Side-chain swaps in a minibinder against ribosomal protein mL53

The target was large ribosomal subunit protein mL53, from jawed vertebrates.

Target sequence: MAAGRRVALRAVRDVTVRFCPFDGNVRSVREFLAAIGTEKARLTNSNCQIVADVRHDTSEPVVNVTFNDGEKLTMKGTNLTFKELISFFSERCAMKGDPQAQETMVSK

Starting binder sequence: DLVYMDAVMRAIEILGEHDALVEGLSPEDRKEFQRRFTELMVKYFTLATREVHAGDFERAAEYYKEAVKELEEVTEEVKRLLN

Co-folded model of the target and the binder:
């Protein structure tokens, strides 16, 4: 049972990360997308679909997650730091029985 | 799908690199390069998003690859001005 500090996607069916590159407040969701899009994260669930929804309007940054059980999580990036996004995401994955998500939460 | 995600991740890296580099430019030059960069992102990302909506991730990846190529050229130009 290897301790991981990486994002685990085992409970996740799909993720859509929406942001507008013209806005100055997209750093948190951009970093979140980078974290879940790493090869290591994708290897935890090859069936999880990750989509970058790049907009050119003034839409606020949003992360939409659909879990394997059909539950949905919406995180508005304007109000959340990268660390908070990861924490909320990992907490939900841990609640659904993903042991690596639990390890991510415990590290800080 | 892997090709699509790799292209997206590369574009995000270039965006972060460009944001850091333009900090070293005069306010006038920073605004001009941000405008040029933004126009390229809007052009290619709109096309790529349309293809993703249609389920054609291969074509979407092609648009992201073209975007990366042109965005790298703009970023290299910024580097030359900082020299």
């Amino acid at each position: 049972m290897a301790a991981g500090r990486r994002v685990a996607l085992r409970a996740v069916r799909d993720v859509t990360v929406r942001f507008c590159p013209f806005d100055g407040n997209v750093r948190s969701v951009r970093e979140f997308l980078a974290a879940i899009g790493t090869e290591k994260a994708r290897l935890t669930n090859s069936n999880c679909q990750i989509v970058a929804d790049v907009r050119h309007d003034t839409s606020e940054p949003v992360v939409n997650v659909t879990f394997n059980d059909g539950e949905k999580l919406t995180m508005k990036g304007t109000n959340l730091t990268f660390k908070e996004l990861i924490s909320f995401f990992s907490e939900r994955c841990a609640m659904k029985g993903d042991p690596q998500a639990q390890e991510t939460m415990v590290s800080k | 799908d892997l090709v699509y995600m790799d292209a997206v991740m590369r574009a995000i890296e270039i965006l972060g690199e460009h944001d850091a580099l333009v900090e070293g430019l005069s306010p006038e030059d920073r605004k001009e390069f941000q405008r040029r960069f933004t126009e390229l992102m809007v052009k290619y990302f709109t096309l790529a998003t349309r293809e993703v909506h249609a389920g054609d991730f291969e074509r979407a990846a092609e648009y992201y690859k073209e975007a990366v190529k042109e965005l790298e050229e703009v970023t290299e130009e910024v580097k030359r001005l900082l020299n």

All structures and binding changes described here were predicted by computation, and none was observed in an experiment.

1. The first step was M41->L, in the binder's second helix. The starting design had no reliable placement on the target, so the methionine's partners were unknown. With this swap, the running best was predicted to be roughly matched as a binder. Exchanging a flexible hydrophobic side chain for a branched one left the placement unsettled, and M41 stayed.

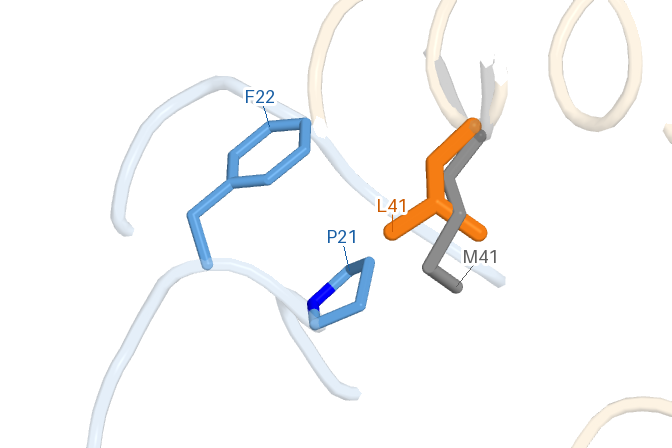
M41->L near target P21 and F22, with the old side chain in gray, the new one in orange and target residues in blue. The close-ups each come from a single predicted structure, whose polar contacts are dashed; only those that persist from model to model count as bonds in the text.

2. L15->R put a long, positively charged side chain in the first helix, replacing a leucine with no established contacts. The predicted verdict for binding was impairment, and the swap was dropped. No dependable complex emerged to explain why, although the loss of a hydrophobic side chain may have mattered.

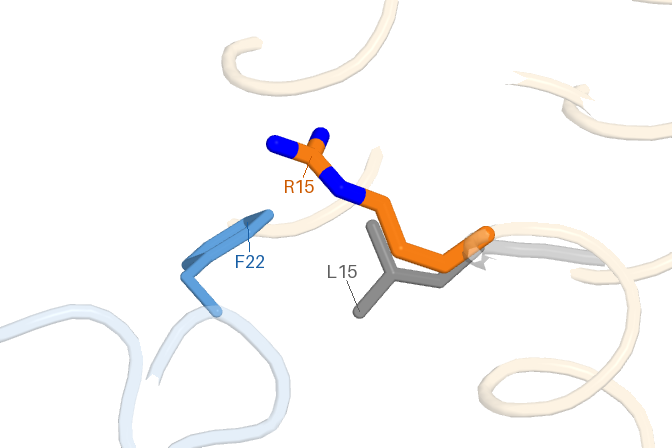
L15->R beside target F22, with the old binder laid onto the new pose.

3. M9->K replaced another nonpolar residue of the first helix, its partners also unknown. The swap weakened predicted binding and was set aside. The variant's position remained uncertain, so a poor tolerance for charge here was only an inference.

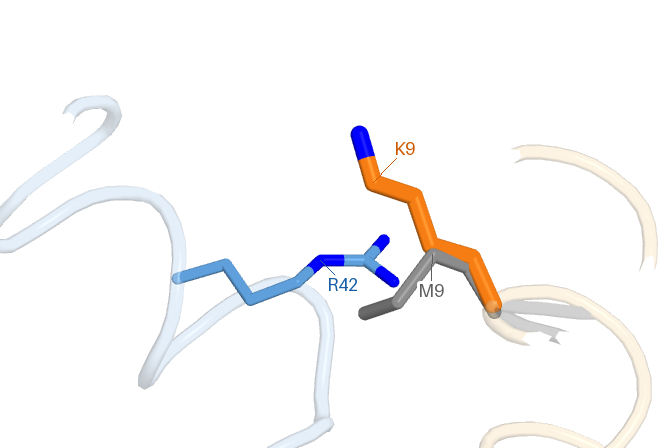
M9->K beside target R42, with the old binder laid onto the new pose.

4. V8->K and M9->R placed adjacent positive charges in the first helix, where neither old residue had assignable contacts. The running best was predicted to remain the better binder. There was again no trustworthy pose, and although the result echoed step 3, neither swap could be blamed alone.

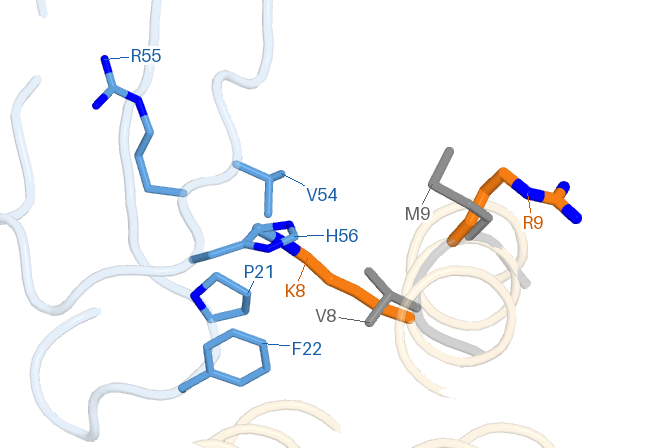
V8->K and M9->R, overlaid near target P21, F22, V54, R55 and H56.

5. I12->D in the first helix came with F57->L in the third, both at sites without known target partners. The computed verdict was impairment, and both were discarded. The complex stayed unresolved. Trading a hydrophobic side chain for a carboxylate may have been costly, but that swap was never tested alone.

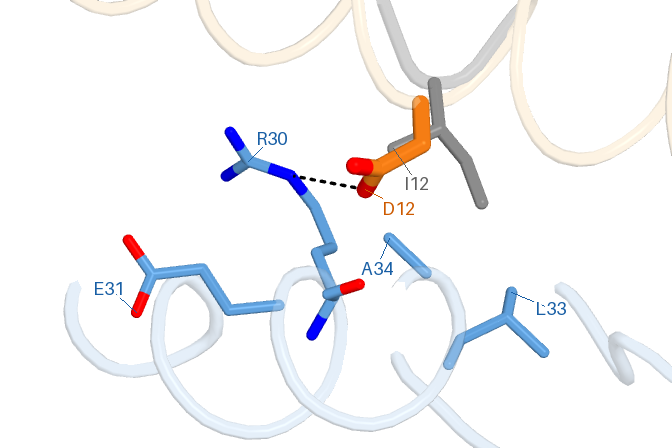
I12->D with target R30, E31, L33 and A34.

6. T38->K lengthened and charged a second-helix residue whose contacts were undetermined. The swap left predicted binding about as it was. The lysine brought no definite docking arrangement, and the threonine was retained.

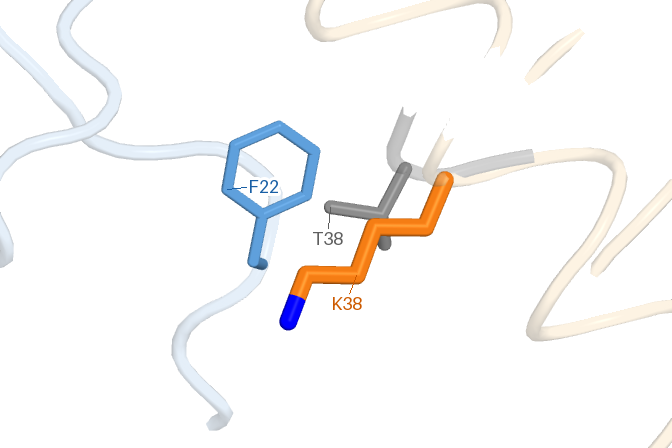
T38->K with target F22.

7. D6->S removed a negative charge from the first helix, while T46->G removed a side chain from the second. Neither old residue could be placed against the target. The variant was expected to bind about as well as the running best and was not adopted. Its equally uncertain pose offered no explanation.

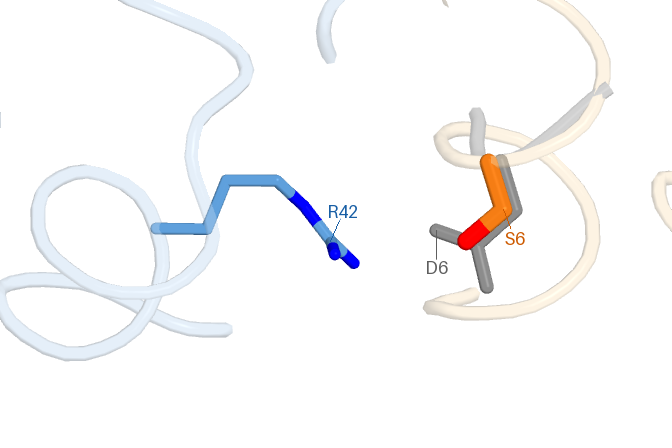
D6->S with target R42.

8. T38->V returned to the threonine of step 6, still without known partners, and exchanged its hydroxyl for a methyl group. The modelled verdict was essentially no change, so T38 stayed. A less polar side chain of similar shape was not enough to settle the binder on the target.

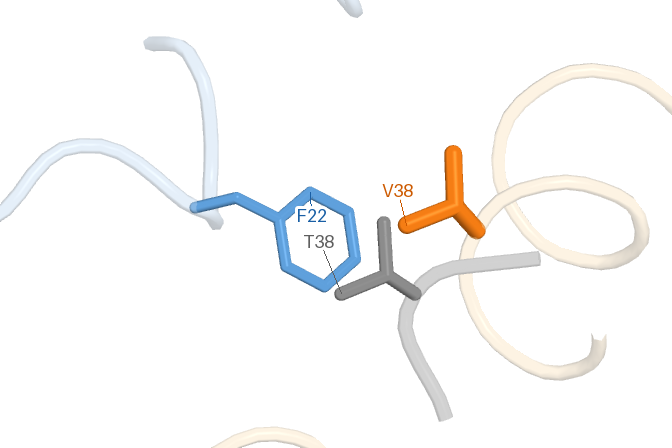
T38->V with target F22.

9. T46->L added hydrophobic bulk to the second helix, at a threonine with no defined contacts. This left computed binding much the same and was not kept. The placement stayed doubtful, and together with step 7 the result suggested that this design was fairly indifferent to position 46.

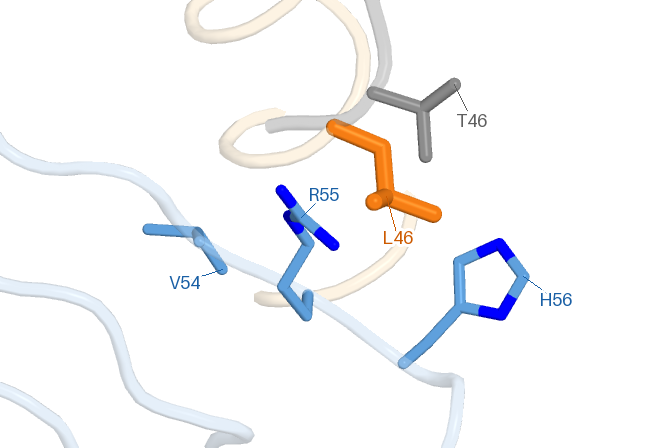
T46->L with target V54, R55 and H56.

10. M5->Q and M9->L replaced two first-helix methionines whose partners were unresolved. In the prediction, the running best was about matched, and it stayed in place. No firm pose appeared, but the contrast with steps 3 and 4 hinted that position 9 accepted a nonpolar replacement more readily than a positive one.

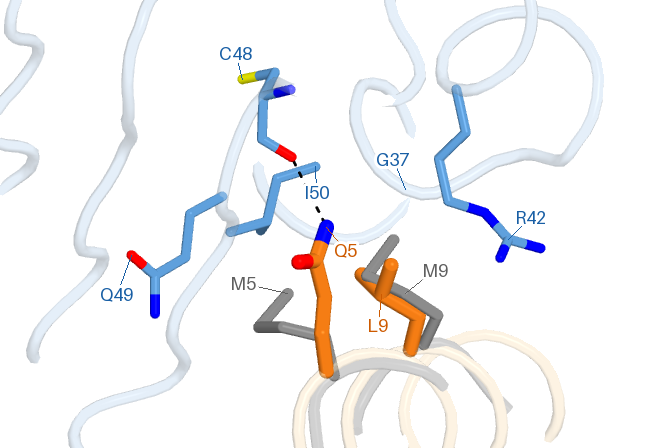
M5->Q and M9->L, overlaid near target G37, R42, C48, Q49 and I50.

11. M5->S was paired with L15->R, again at first-helix sites without assigned contacts. The predicted verdict was impairment, and the pair was rejected. The variant gave no usable contacts either, but L15->R had been unfavorable alone and could have accounted for the loss.

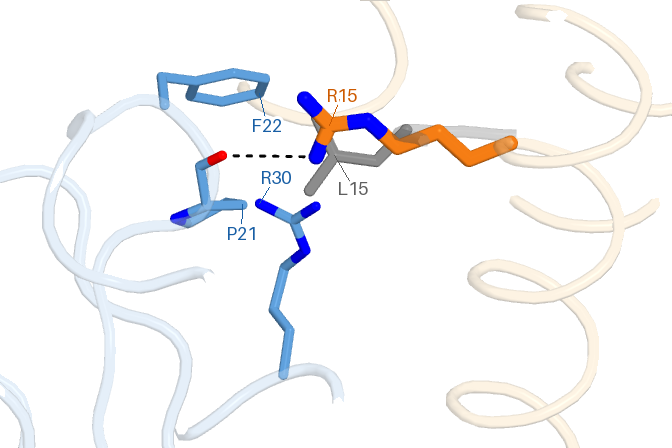
L15->R with target P21, F22 and R30.

12. F57->D replaced an aromatic ring in the third helix, which had no known target partner, with a short acidic side chain. The swap greatly strengthened predicted binding, and the variant became the running best. The binder now took a well-defined position, with its first two helices against the target. Yet D57 made no consistent contact with the target, so its contacts did not explain the gain. The effect was presumably indirect, perhaps through the binder's fold or overall charge.

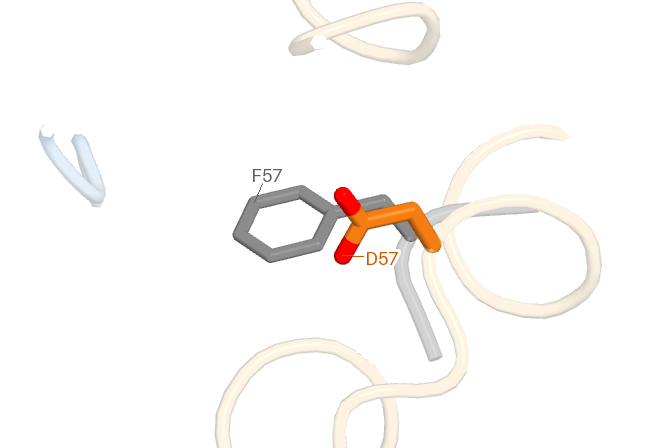
F57->D, with the old binder laid onto the new pose and no target residue near enough to draw.

13. L15->Q, made in the design carrying D57, altered a leucine that rested against target P21, F22 and R30. The running best was predicted to be by far the better binder and was retained. The glutamine hydrogen-bonded to the backbone of target P21 and still touched P21 and R30, but it lost target F22. Binder M41 also gained contact with target P21. The new hydrogen bond apparently could not repay the loss of nonpolar packing, a reading consistent with the earlier results for arginine here.

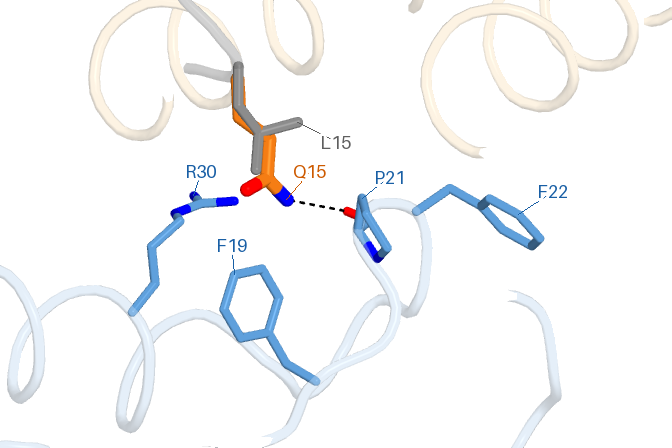
L15->Q with target F19, P21, F22 and R30.

14. H18->Y in the first helix and F37->H in the second changed two residues that both lay against target F22. The computed verdict was severe impairment, and neither was kept. The binder could no longer be placed reliably. A smaller, more polar ring at 37 or a hydroxyl-bearing ring at 18 may have disturbed the enclosure of target F22, but their effects could not be separated.

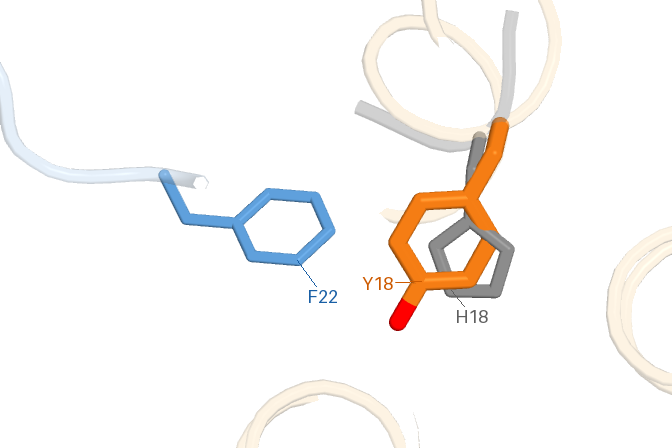
H18->Y beside target F22, with the variant laid onto the earlier design's pose.

15. H18->W and T38->H enlarged two binder residues, the first touching target F22 and the second target P21 and H56. The pair sharply weakened predicted binding and was dropped. W18 still met target F22, while H38 kept the threonine's partners, added target F22 and hydrogen-bonded to the backbone of target R55. Binder M5, I12 and V42 gained contacts with target G37, R30 and H56, respectively, and binder D19 lost target F22. These mostly added contacts did not explain the loss, though the larger rings may have crowded the site.

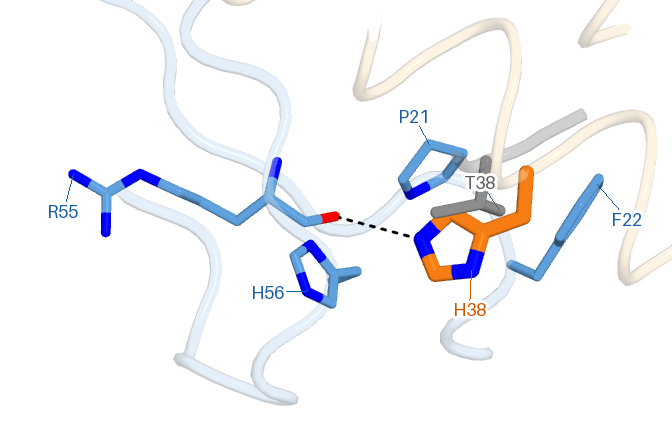
T38->H with target P21, F22, R55 and H56.

16. Y4->L removed a first-helix tyrosine that only grazed target Q49 and I50. The running best was expected to be much the better binder, so Y4 stayed. With leucine, the complex lost its defined arrangement. Such light contacts hardly accounted for so large an effect, but the ring or its hydroxyl may have helped position this end of the helix.

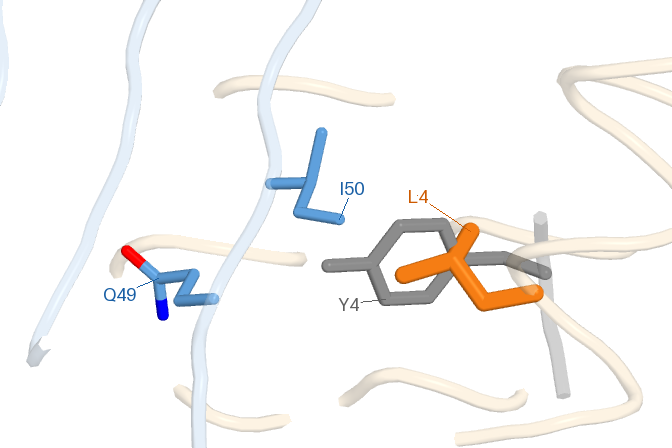
Y4->L near target Q49 and I50, with the variant laid onto the earlier design's pose.

17. L2->N changed a residue in the binder's opening loop that leaned on target R42, and H18->F changed the histidine beside target F22. The predicted verdict was improvement, and both swaps joined the running best. The backbone of N2 hydrogen-bonded to target R42, and N2 also bonded to the backbone of target C48. F18 kept the contact with target F22. Asparagine plausibly suited these polar partners, and phenylalanine offered a nonpolar ring smaller than tyrosine or tryptophan, but neither swap could be credited alone.

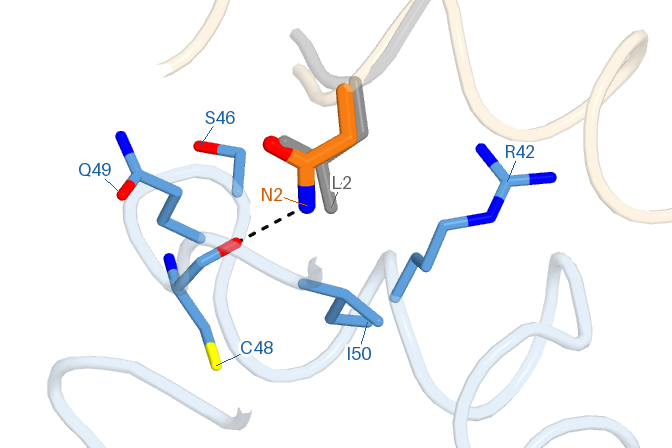
L2->N with target R42, S46, C48, Q49 and I50.

18. V8->F and G16->D enlarged two first-helix residues. The valine had no persistent target contact, and the glycine just brushed target R30. Together the swaps strengthened predicted binding and were kept. F8 lay against target L33, I50, V51 and A52, while D16 formed a salt bridge with target R30. The ring probably covered a hydrophobic patch beyond valine's reach, and the carboxylate complemented the arginine's charge, although their separate shares were unknown.

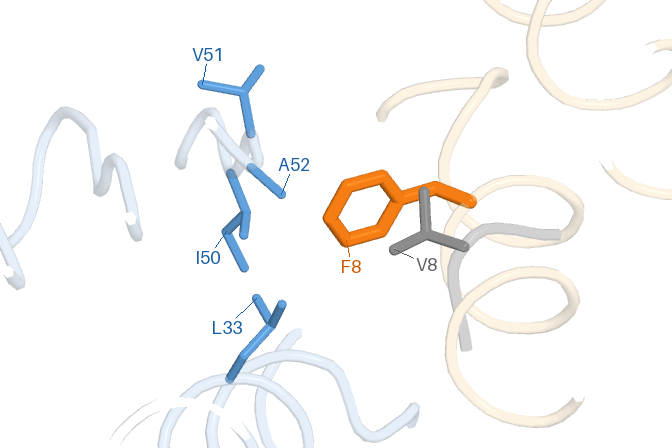
V8->F with target L33, I50, V51 and A52.

The best design overall came from step 18 and carried L2->N, V8->F, G16->D, H18->F and F57->D. It had a confidently modelled interface and was predicted to bind far better than the starting design.

Final binder sequence: DNVYMDAFMRAIEILDEFDALVEGLSPEDRKEFQRRFTELMVKYFTLATREVHAGDDERAAEYYKEAVKELEEVTEEVKRLLN

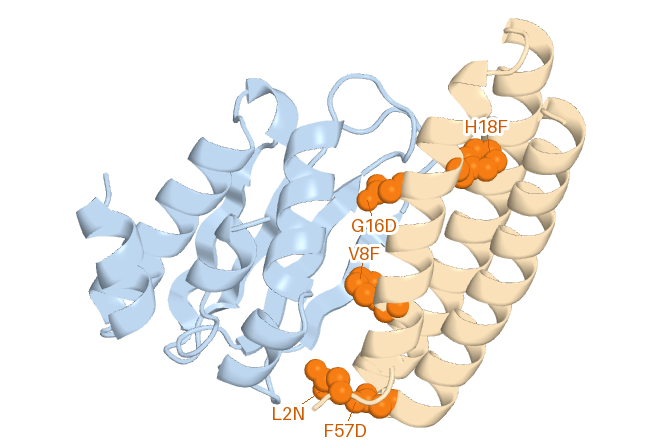
The whole final complex, with the target in pale blue, the binder in pale orange and side chains that differ from the start as orange spheres.

For this target, the predictions favored nonpolar packing bordered by polar partners. At the target loop bearing P21 and F22, they favored leucine at binder position 15 and phenylalanines at 18 and 37, with binder D19, Q34 and T38 completing the enclosure. Of these, L15 had the clearest support from single swaps. Further hydrophobic packing joined binder F8 and I12 to target L33, binder M5 and F8 to target I50, and binder M41, V42 and F45 to target V54.

Around this packing, the favored design set acidic side chains against the target's arginines: binder D1 and D6 paired with target R42, and binder D16 and D19 with target R30. Binder N2 and Y4 supplied hydrogen bonds to the backbones of target C48 and I50, respectively. Away from the interface, aspartate was strongly preferred to phenylalanine at binder position 57.

On the binder, the predictions argued against glutamine or arginine at 15, positive charge at 9 and leucine in place of Y4. Lysine at 8, aspartate at 12, tyrosine or tryptophan at 18, and histidine at 37 or 38 were also suspect, though each had been tried only alongside another swap.